Sequence changes at an antibody interface with a PC4-like bacterial domain

Target, the transcriptional coactivator p15 (PC4) C-terminal domain-containing protein from Methylobacterium: MTDQIVGEVRKSARESIRLTLREKRGDVGLDLRIAAANGRGVMCETPKGLRVPVARISELIRALQEAQGMAGSNAQVARPSASGEDT
Starting binder, an antibody Fv with heavy chain (H:) and light chain (L:): VH: QVQLVQSGAEVKKPGSSVKVSCKASGGSIFDFGIGWVRQAPGQGLEWVGSVIQQYGTTNYARKFQGRVTITADKSSNIAYMELTSLRFEDTAVYYCARSMIEIQGNVTLYLNFVLDVWGQGTTVTVSS VL: QSALTQPPSASGSPGQSVTISCTGTYNDIGNGVIVSWYQQHAGKVPKLMIFEDSKRPSGVPDRFSGSKSGNTASLTVSGLQAEDEADYYCSSRKLLKPYLVFGGGTKLTVL

In silico complex, binder last:
Amino acid sequence: MTDQIVGEVRKSARESIRLTLREKRGDVGLDLRIAAANGRGVMCETPKGLRVPVARISELIRALQEAQGMAGSNAQVARPSASGEDT
Amino acid sequence: QVQLVQSGAEVKKPGSSVKVSCKASGGSIFDFGIGWVRQAPGQGLEWVGSVIQQYGTTNYARKFQGRVTITADKSSNIAYMELTSLRFEDTAVYYCARSMIEIQGNVTLYLNFVLDVWGQGTTVTVSS
Amino acid sequence: QSALTQPPSASGSPGQSVTISCTGTYNDIGNGVIVSWYQQHAGKVPKLMIFEDSKRPSGVPDRFSGSKSGNTASLTVSGLQAEDEADYYCSSRKLLKPYLVFGGGTKLTVL
């Protein structure tokens, strides 16, 4: 099984959210996992994470866009826009 | 501004081995993948193999399996490609190249088979 | 051994457009495969011109464009200039496979 690290999003000085495509038993999934610097400064994966089936990635993106809009708007977002744009 | 500088030209006999070095500057060789590509005289580009530090893995093209070893040394900042049991058809220019990294703010993307920074090449001639 | 087929040569006059094709099987170009293009002037090292099918690295002129349809990727050079005379290689990478494959190359001549 060959993993493909897609990228990282810095979470803090010592931690990143690592996005990795992983195949298990013929199924490809997206792993979102905390990677942390070890004693030598190398980013290593931790047990903290989750796996998203590839088929659900677009749905997750849509949900994340909705959450982003809600967090960037006031608490009174009456209805989401079709684009999910904030203010 | 990563730069890759390779070792000098080599003349080898059939059946021997060659080890080509690729020294990085402007960045740590462990922050990106290194691919090796060769080009025989008058011919096209051919992928030999890659070391990908983010995976902790080394991958070889099928035709080189068993004859090639690709390594990297963090302390010297040098990657190596060793090719054994040399044949006349192994005569080529051997390039090392960095796998592209895109950084935008807090986001880093690893494009592990997109080769954006190339060494100058090392000519290996296999002759009797 | 290349599984990607490119025409061995292409030509055009200054100011014209030239398209170089890169054709493979479904597994070489189709869904789940990412294509890059490299330029190599005679005696020089290759230079990345297009990655992820159609993206340009910083510093590559926008007259270089890439596209992919079916089992064929294409590099189009518009506004052809003398310095565009070079060899051009497509390369493909299959999703989750640790292999890189190059096409046989196309020699572009500017007339």

Residues are numbered sequentially along each chain shown. The prefixes H: and L: mark the binder's residues; residues without a prefix belong to the target. None of these binders has been made or tested: the structures are models, and every effect on binding is a prediction.

The site is centred on the target's N-terminal segment, from M1 to R10, with L21 and V28 beside it. In the starting model, the heavy chain's third loop (CDR-H3) runs along the strand. H:N106, H:T108 and H:Y110 make backbone-to-backbone hydrogen bonds with R10, E8 and V6, and the H:Y110 side chain also lies against I5 and G7 and hydrogen-bonds to E8. From CDR-H2, H:Y55 covers Q4 and I5, and its side chain hydrogen-bonds to the backbone of I5. The light chain's third loop (CDR-L3) adds L:R93, hydrogen-bonded to Q4, L:L96 against L21 and V28, and L:P98 against T2. Each candidate below is compared with its parent, the best design up to that point.

The first candidate carries two substitutions, H:V107S and L:R93K. In the parent, H:V107 only grazes E8 and V9, while L:R93 hydrogen-bonds to Q4. Model output for the pair: strongly impaired binding to the target. The parent is kept. The model places neither new side chain reliably, so the contacts do not explain the loss, and it cannot be assigned to either substitution.

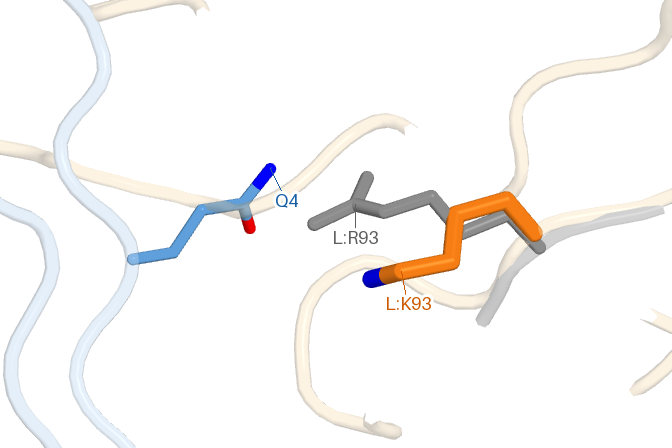
L:R93K, laid onto the parent's pose, with the old side chain in gray, the new one in orange and target residue Q4 in blue. Here and below, any dashes link polar atoms that lie close in one sampled model; the text counts only contacts that most of the models share.

The next candidate has H:L109Y, in CDR-H3. The parent's leucine makes only slight contact with V6 and G7. It would seem that H:L109Y leaves affinity for the target much lower, so the parent stands. No dependable position is predicted for the tyrosine. Its larger, more polar side chain may suit this spot poorly, but no contact confirms that.

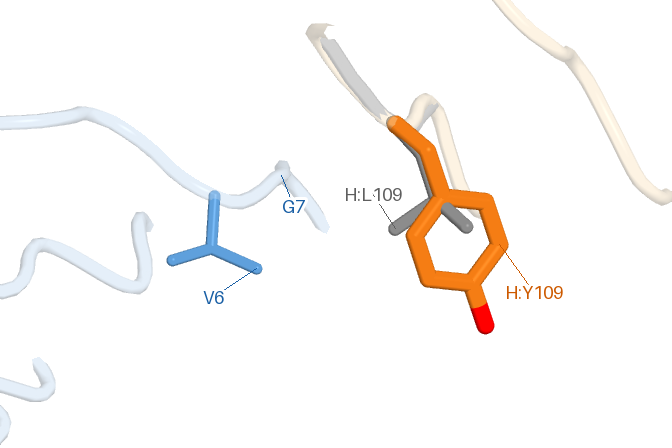
H:L109Y, with target residues V6 and G7.

H:T108N and L:P98G come together in the following candidate. H:T108 is bonded to E8 backbone to backbone, and L:P98 rests on T2. This is the binder carrying both, which is predicted to underperform its parent by a wide margin; the parent is retained. Neither new residue has a trustworthy pose. Glycine offers no side chain to cover T2 and makes a loop more flexible, which may contribute, but the two effects cannot be separated.

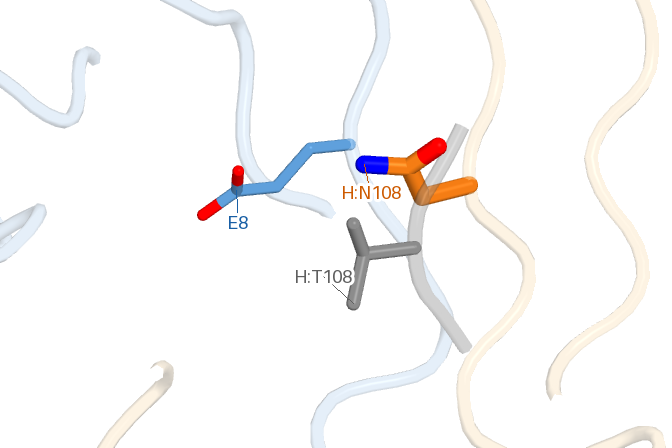
H:T108N, with target residue E8.

Another pair follows: H:T57E in CDR-H2 and H:I101V in CDR-H3. Neither original residue has a lasting contact with the target. Model output for H:T57E with H:I101V: improved binding to the target. This candidate becomes the parent. H:E57 now just reaches T2, and H:V101 still touches nothing on the target. Elsewhere, L:L95 gains contact with L21, and L:L96 with Q4. The added negative charge may favor a target surface that carries several arginines, but the pair was not split, so neither substitution earns the credit alone.

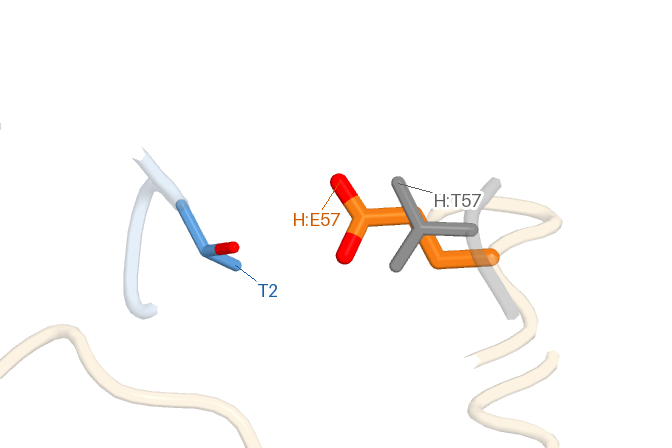
H:T57E, with target residue T2.

H:Y110R changes the tyrosine that, in the parent, covers I5 and G7 and shares a backbone-to-backbone hydrogen bond with V6. It would seem that H:Y110R leaves affinity for the target far lower, and the parent does not change. The arginine cannot be placed with confidence. A likely reason is that a charged, flexible chain is a poor substitute for an aromatic ring beside apolar I5.

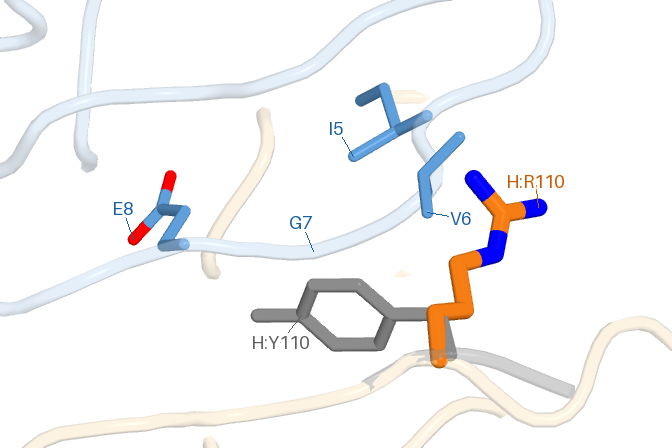
H:Y110R, with target residues I5, V6, G7 and E8.

The same position changes again in H:Y110H, this time alongside H:T108K. The parent's H:T108 bonds to E8 through its backbone, and H:Y110 has the contacts just described. This is the binder carrying both substitutions, which is predicted to bind the target less well than its parent, and it is set aside. Both backbone bonds survive, but the histidine no longer covers I5 or G7. The whole pose shifts: H:F30 moves onto G41 and V42, and H:Q54 forms a backbone-to-backbone bond with M43, while L:R93, L:L95 and L:L96 lose contacts with Q4 and L21. Histidine's smaller, more polar ring may hold I5 less well, though the lysine could also contribute.

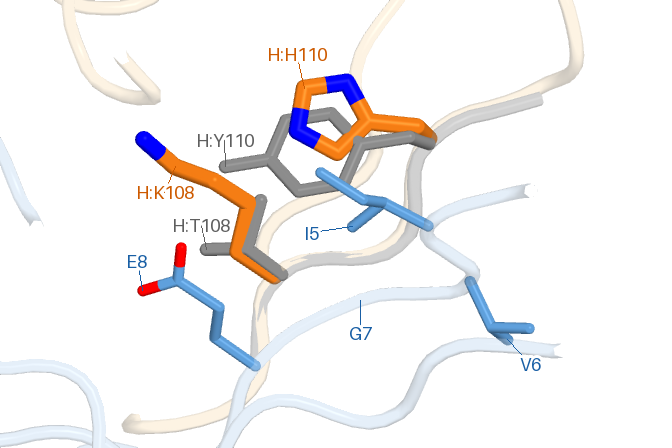
H:Y110H and H:T108K, with target residues I5, V6, G7 and E8.

L:P98W puts a large aromatic side chain where the parent's proline rests on T2. Model output for L:P98W: impaired binding to the target. The parent remains in place. The tryptophan does find surface, lying against M1, Q4 and L21. In exchange, L:R93 loses its hydrogen bond to Q4, and L:L96 its contacts with Q4 and L21. The likely reason is size: the bulky ring seems to take over ground its neighbors had been using.

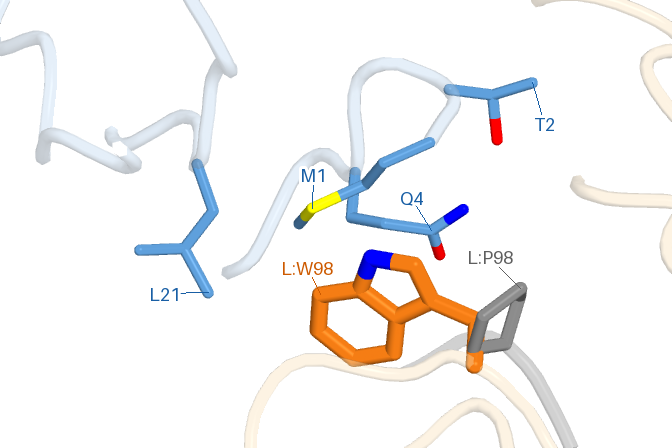
L:P98W, with the old binder laid onto the new pose, and target residues M1, T2, Q4 and L21.

H:Y55F removes a single hydroxyl group from CDR-H2. The parent's tyrosine packs against I5 and uses its side chain to hydrogen-bond to the I5 backbone. It would seem that H:Y55F leaves affinity for the target higher, and this candidate is the new parent. The phenylalanine keeps I5 and adds contact with R18. L:L96 gains a backbone-to-backbone bond with T2, although the L:R93 hydrogen bond to Q4 and the L:L95 contact with L21 disappear. A fully apolar ring probably suits I5 well enough to make up for the lost hydrogen bond.

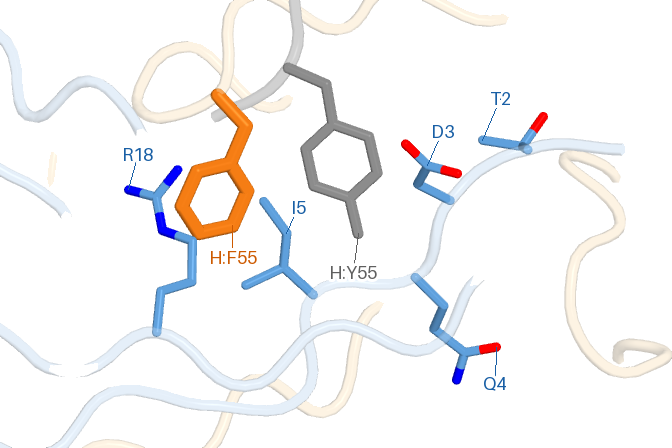
H:Y55F, with target residues T2, D3, Q4, I5 and R18.

L:P98I returns to the proline that sits on T2 in the parent. This is the binder carrying L:P98I, which is predicted to fall far short of its parent, so nothing is carried forward. Isoleucine touches M1 instead of T2, and the backbone bond between L:L96 and T2 is lost. Both side chains are apolar, so greasiness alone does not seem to be what matters; proline's rigidity may help hold the loop in shape.

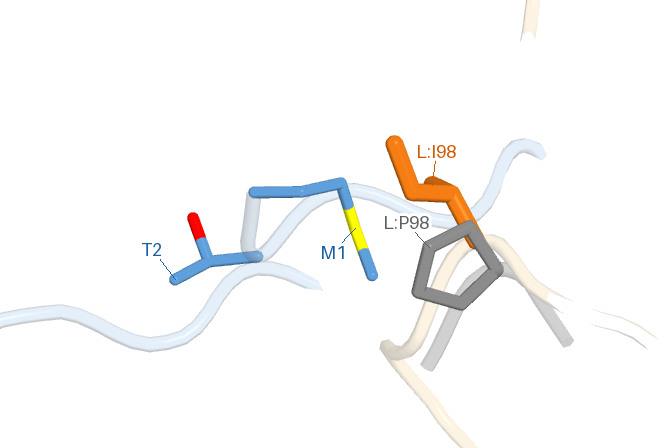
L:P98I, with target residues M1 and T2.

H:N106Y and H:N112Y add two tyrosines to CDR-H3. In the parent, H:N106 packs against R10 and bonds to it backbone to backbone, while H:N112 barely meets I5. Model output for the pair: severely impaired binding to the target. The parent is unchanged. H:Y106 keeps both contacts with R10, and H:Y112 gains Q4 and I5, including a side-chain hydrogen bond to the I5 backbone. Across the interface, however, L:L96 loses its backbone bond to T2, and L:P98 leaves T2. The added bulk may disturb the light chain's fit, but the pair does not show which tyrosine is responsible.

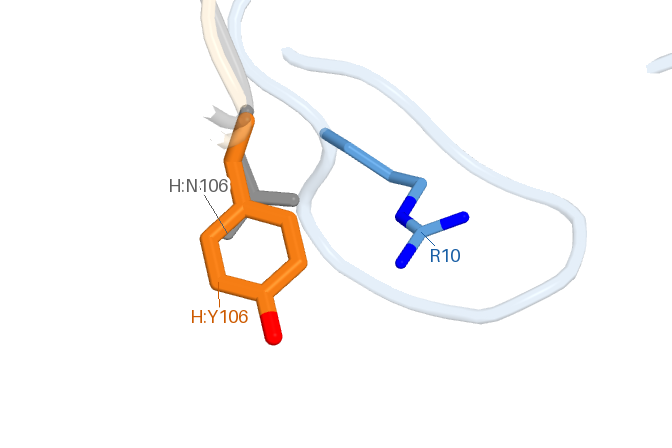
H:N106Y, with target residue R10.

L:R93F replaces an arginine that lies against Q4 in the parent. It would seem that L:R93F leaves affinity for the target lower, and the parent is kept. The phenylalanine still covers Q4, and L:L95 regains L21, but L:L96 loses M1 and its backbone bond to T2. An apolar ring is a less natural partner than arginine for polar Q4, which may be part of the reason.

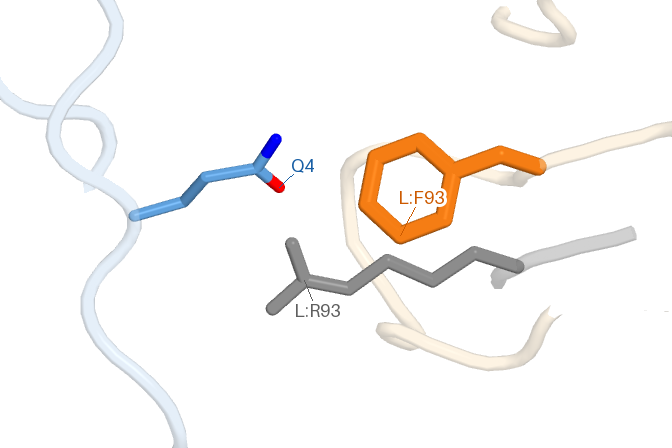
L:R93F, with target residue Q4.

H:I52F enlarges a CDR-H2 side chain that has no lasting contact with the target in the parent. This is the binder carrying H:I52F, which is predicted to outperform its parent, and it takes over that role. The phenylalanine does not touch the target either, so the interface contacts do not explain the gain. An effect within the binder, such as better support for the loop, is possible but not shown.

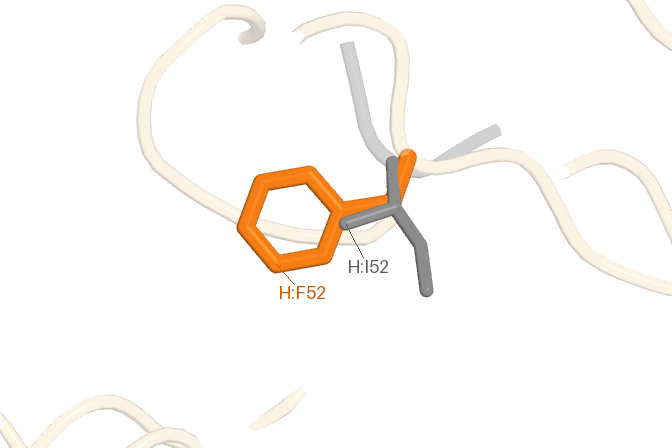
H:I52F, with no target residue close enough to be drawn.

L:L96G strips the side chain from a central CDR-L3 residue. The parent's leucine covers M1, Q4, L21 and V28, and its backbone bonds to T2 and Q4. Model output for L:L96G: greatly impaired binding to the target. The parent stays. Glycine only brushes M1 and V28, and L:R93 and L:P98 lose their contacts too. New contacts appear on the heavy chain, from H:E57 to the I5 backbone, H:V107 to V9 and H:Y110 to E8, but they do not compensate. The plainest reading is the loss of an apolar side chain from an apolar patch.

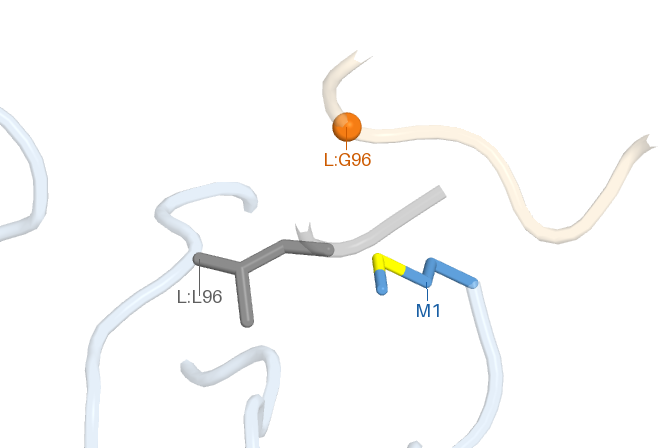
L:L96G, with the old binder laid onto the new pose, and target residue M1.

L:R93P again alters the arginine against Q4. It would seem that L:R93P leaves affinity for the target lower, so the candidate is dropped. Proline has no lasting contact with the target. L:L96 also loses its backbone bond to Q4 and its contact with L21, while H:N112 gains a side-chain hydrogen bond to the I5 backbone. Proline is short and uncharged and cannot reach Q4 as arginine does, which probably matters.

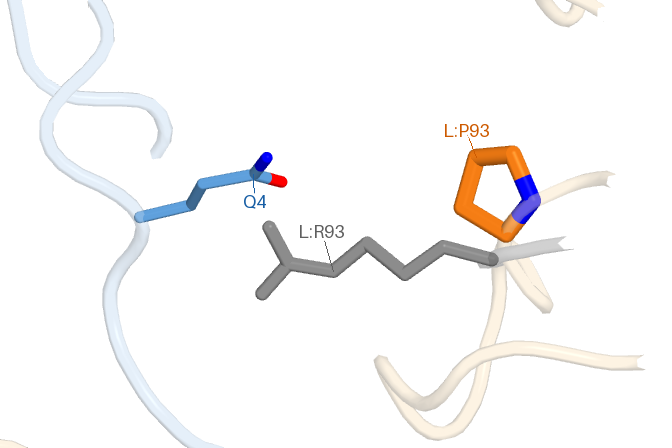
L:R93P, with target residue Q4.

H:Y110L tests an apolar side chain without a ring in place of the tyrosine on I5 and G7. This is the binder carrying H:Y110L, which is predicted to do far worse than its parent, and the parent holds. Leucine keeps I5 and the backbone bond to V6 but loses G7. H:F55 trades R18 for E8, L:P98 leaves T2, and H:F30 and H:Q54 turn to G41 and M43. Apolar character alone seems insufficient here; the aromatic ring probably matters.

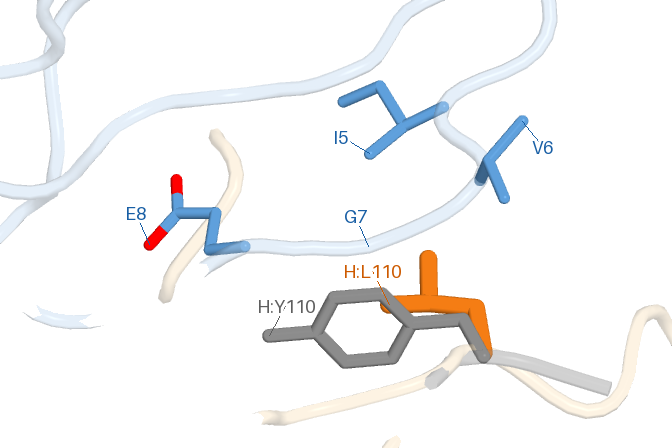
H:Y110L, with target residues I5, V6, G7 and E8.

H:N106Q and L:L96A are tried together. The parent's H:N106 holds R10 by packing and a backbone bond, and L:L96 has the broad contacts described above. Model output for the pair: binding to the target impaired by a large margin. The parent is retained. H:Q106 keeps both contacts with R10, and H:V107 gains V9, but L:A96 touches only V28. Alanine's small size is the likelier cause, though the pair leaves some doubt.

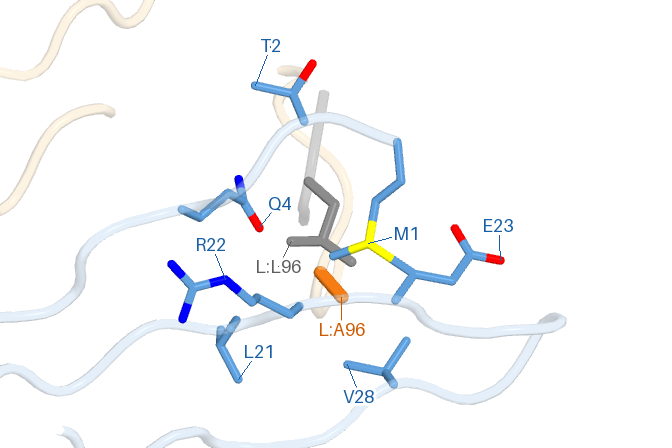
L:L96A, with target residues M1, T2, Q4, L21, R22, E23 and V28.

H:V107T changes the valine that lightly touches E8 and V9. It would seem that H:V107T leaves affinity for the target far lower, and the parent is not replaced. Threonine actually sits more firmly on V9, and L:L95 gains L21, while L:L96 loses its backbone bond to Q4. Threonine is close to valine in size but more polar, which may count against it; the contacts alone hardly account for so large a drop.

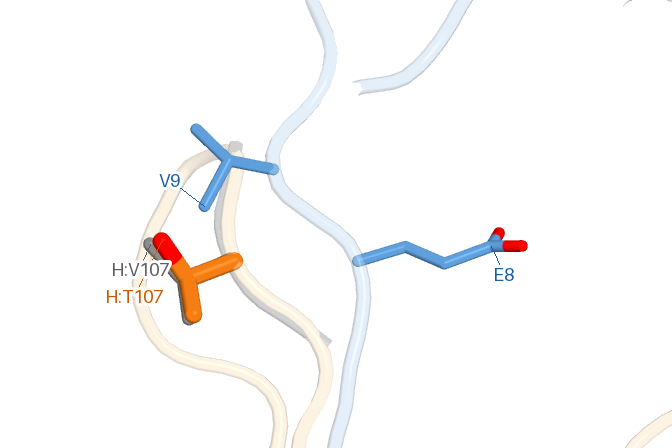
H:V107T, with target residues E8 and V9.

The best design overall is therefore the one carrying H:T57E, H:I101V, H:Y55F and H:I52F, predicted to bind far better than the starting binder: VH: QVQLVQSGAEVKKPGSSVKVSCKASGGSIFDFGIGWVRQAPGQGLEWVGSVFQQFGETNYARKFQGRVTITADKSSNIAYMELTSLRFEDTAVYYCARSMVEIQGNVTLYLNFVLDVWGQGTTVTVSS VL: QSALTQPPSASGSPGQSVTISCTGTYNDIGNGVIVSWYQQHAGKVPKLMIFEDSKRPSGVPDRFSGSKSGNTASLTVSGLQAEDEADYYCSSRKLLKPYLVFGGGTKLTVL

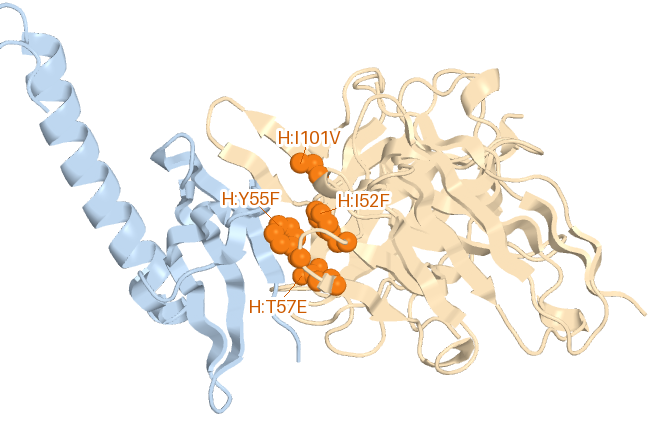
The whole final complex, with the target in pale blue, the binder in pale orange and the side chains that differ from the start as orange spheres.

For this target, the predictions favor a binder that pairs CDR-H3 with the strand through backbone bonds and covers the neighboring apolar surface with well-fitted side chains. At H:110 they favor tyrosine: arginine and leucine each cost a great deal, and histidine did worse in a pair. At H:55, phenylalanine against I5 and R18 is preferred to tyrosine. At L:96 a full-sized apolar side chain such as leucine is favored, since glycine fails badly alone and alanine does so in a pair.

L:93 favors arginine beside Q4; phenylalanine and proline are both predicted to be worse, and lysine is uncertain because it was tried only with another change. L:98 favors proline, with tryptophan and isoleucine both poorer and glycine poorer in a pair. H:107 favors valine over threonine, and probably over serine, while H:109 favors leucine over tyrosine, the only alternative tried. At H:106 and H:108 the backbone makes the hydrogen bonds, and the original asparagine and threonine remain the safer choice, although their replacements were tested only in pairs.

Phenylalanine at H:52 is favored for reasons the contacts do not reveal, and glutamate at H:57 with valine at H:101 is favored only as a pair. What the predictions advise against is extra bulk in CDR-L3, loss of the side chain at L:96, and any assumption that a new contact is a net gain: several candidates gained contacts and were still predicted to bind worse.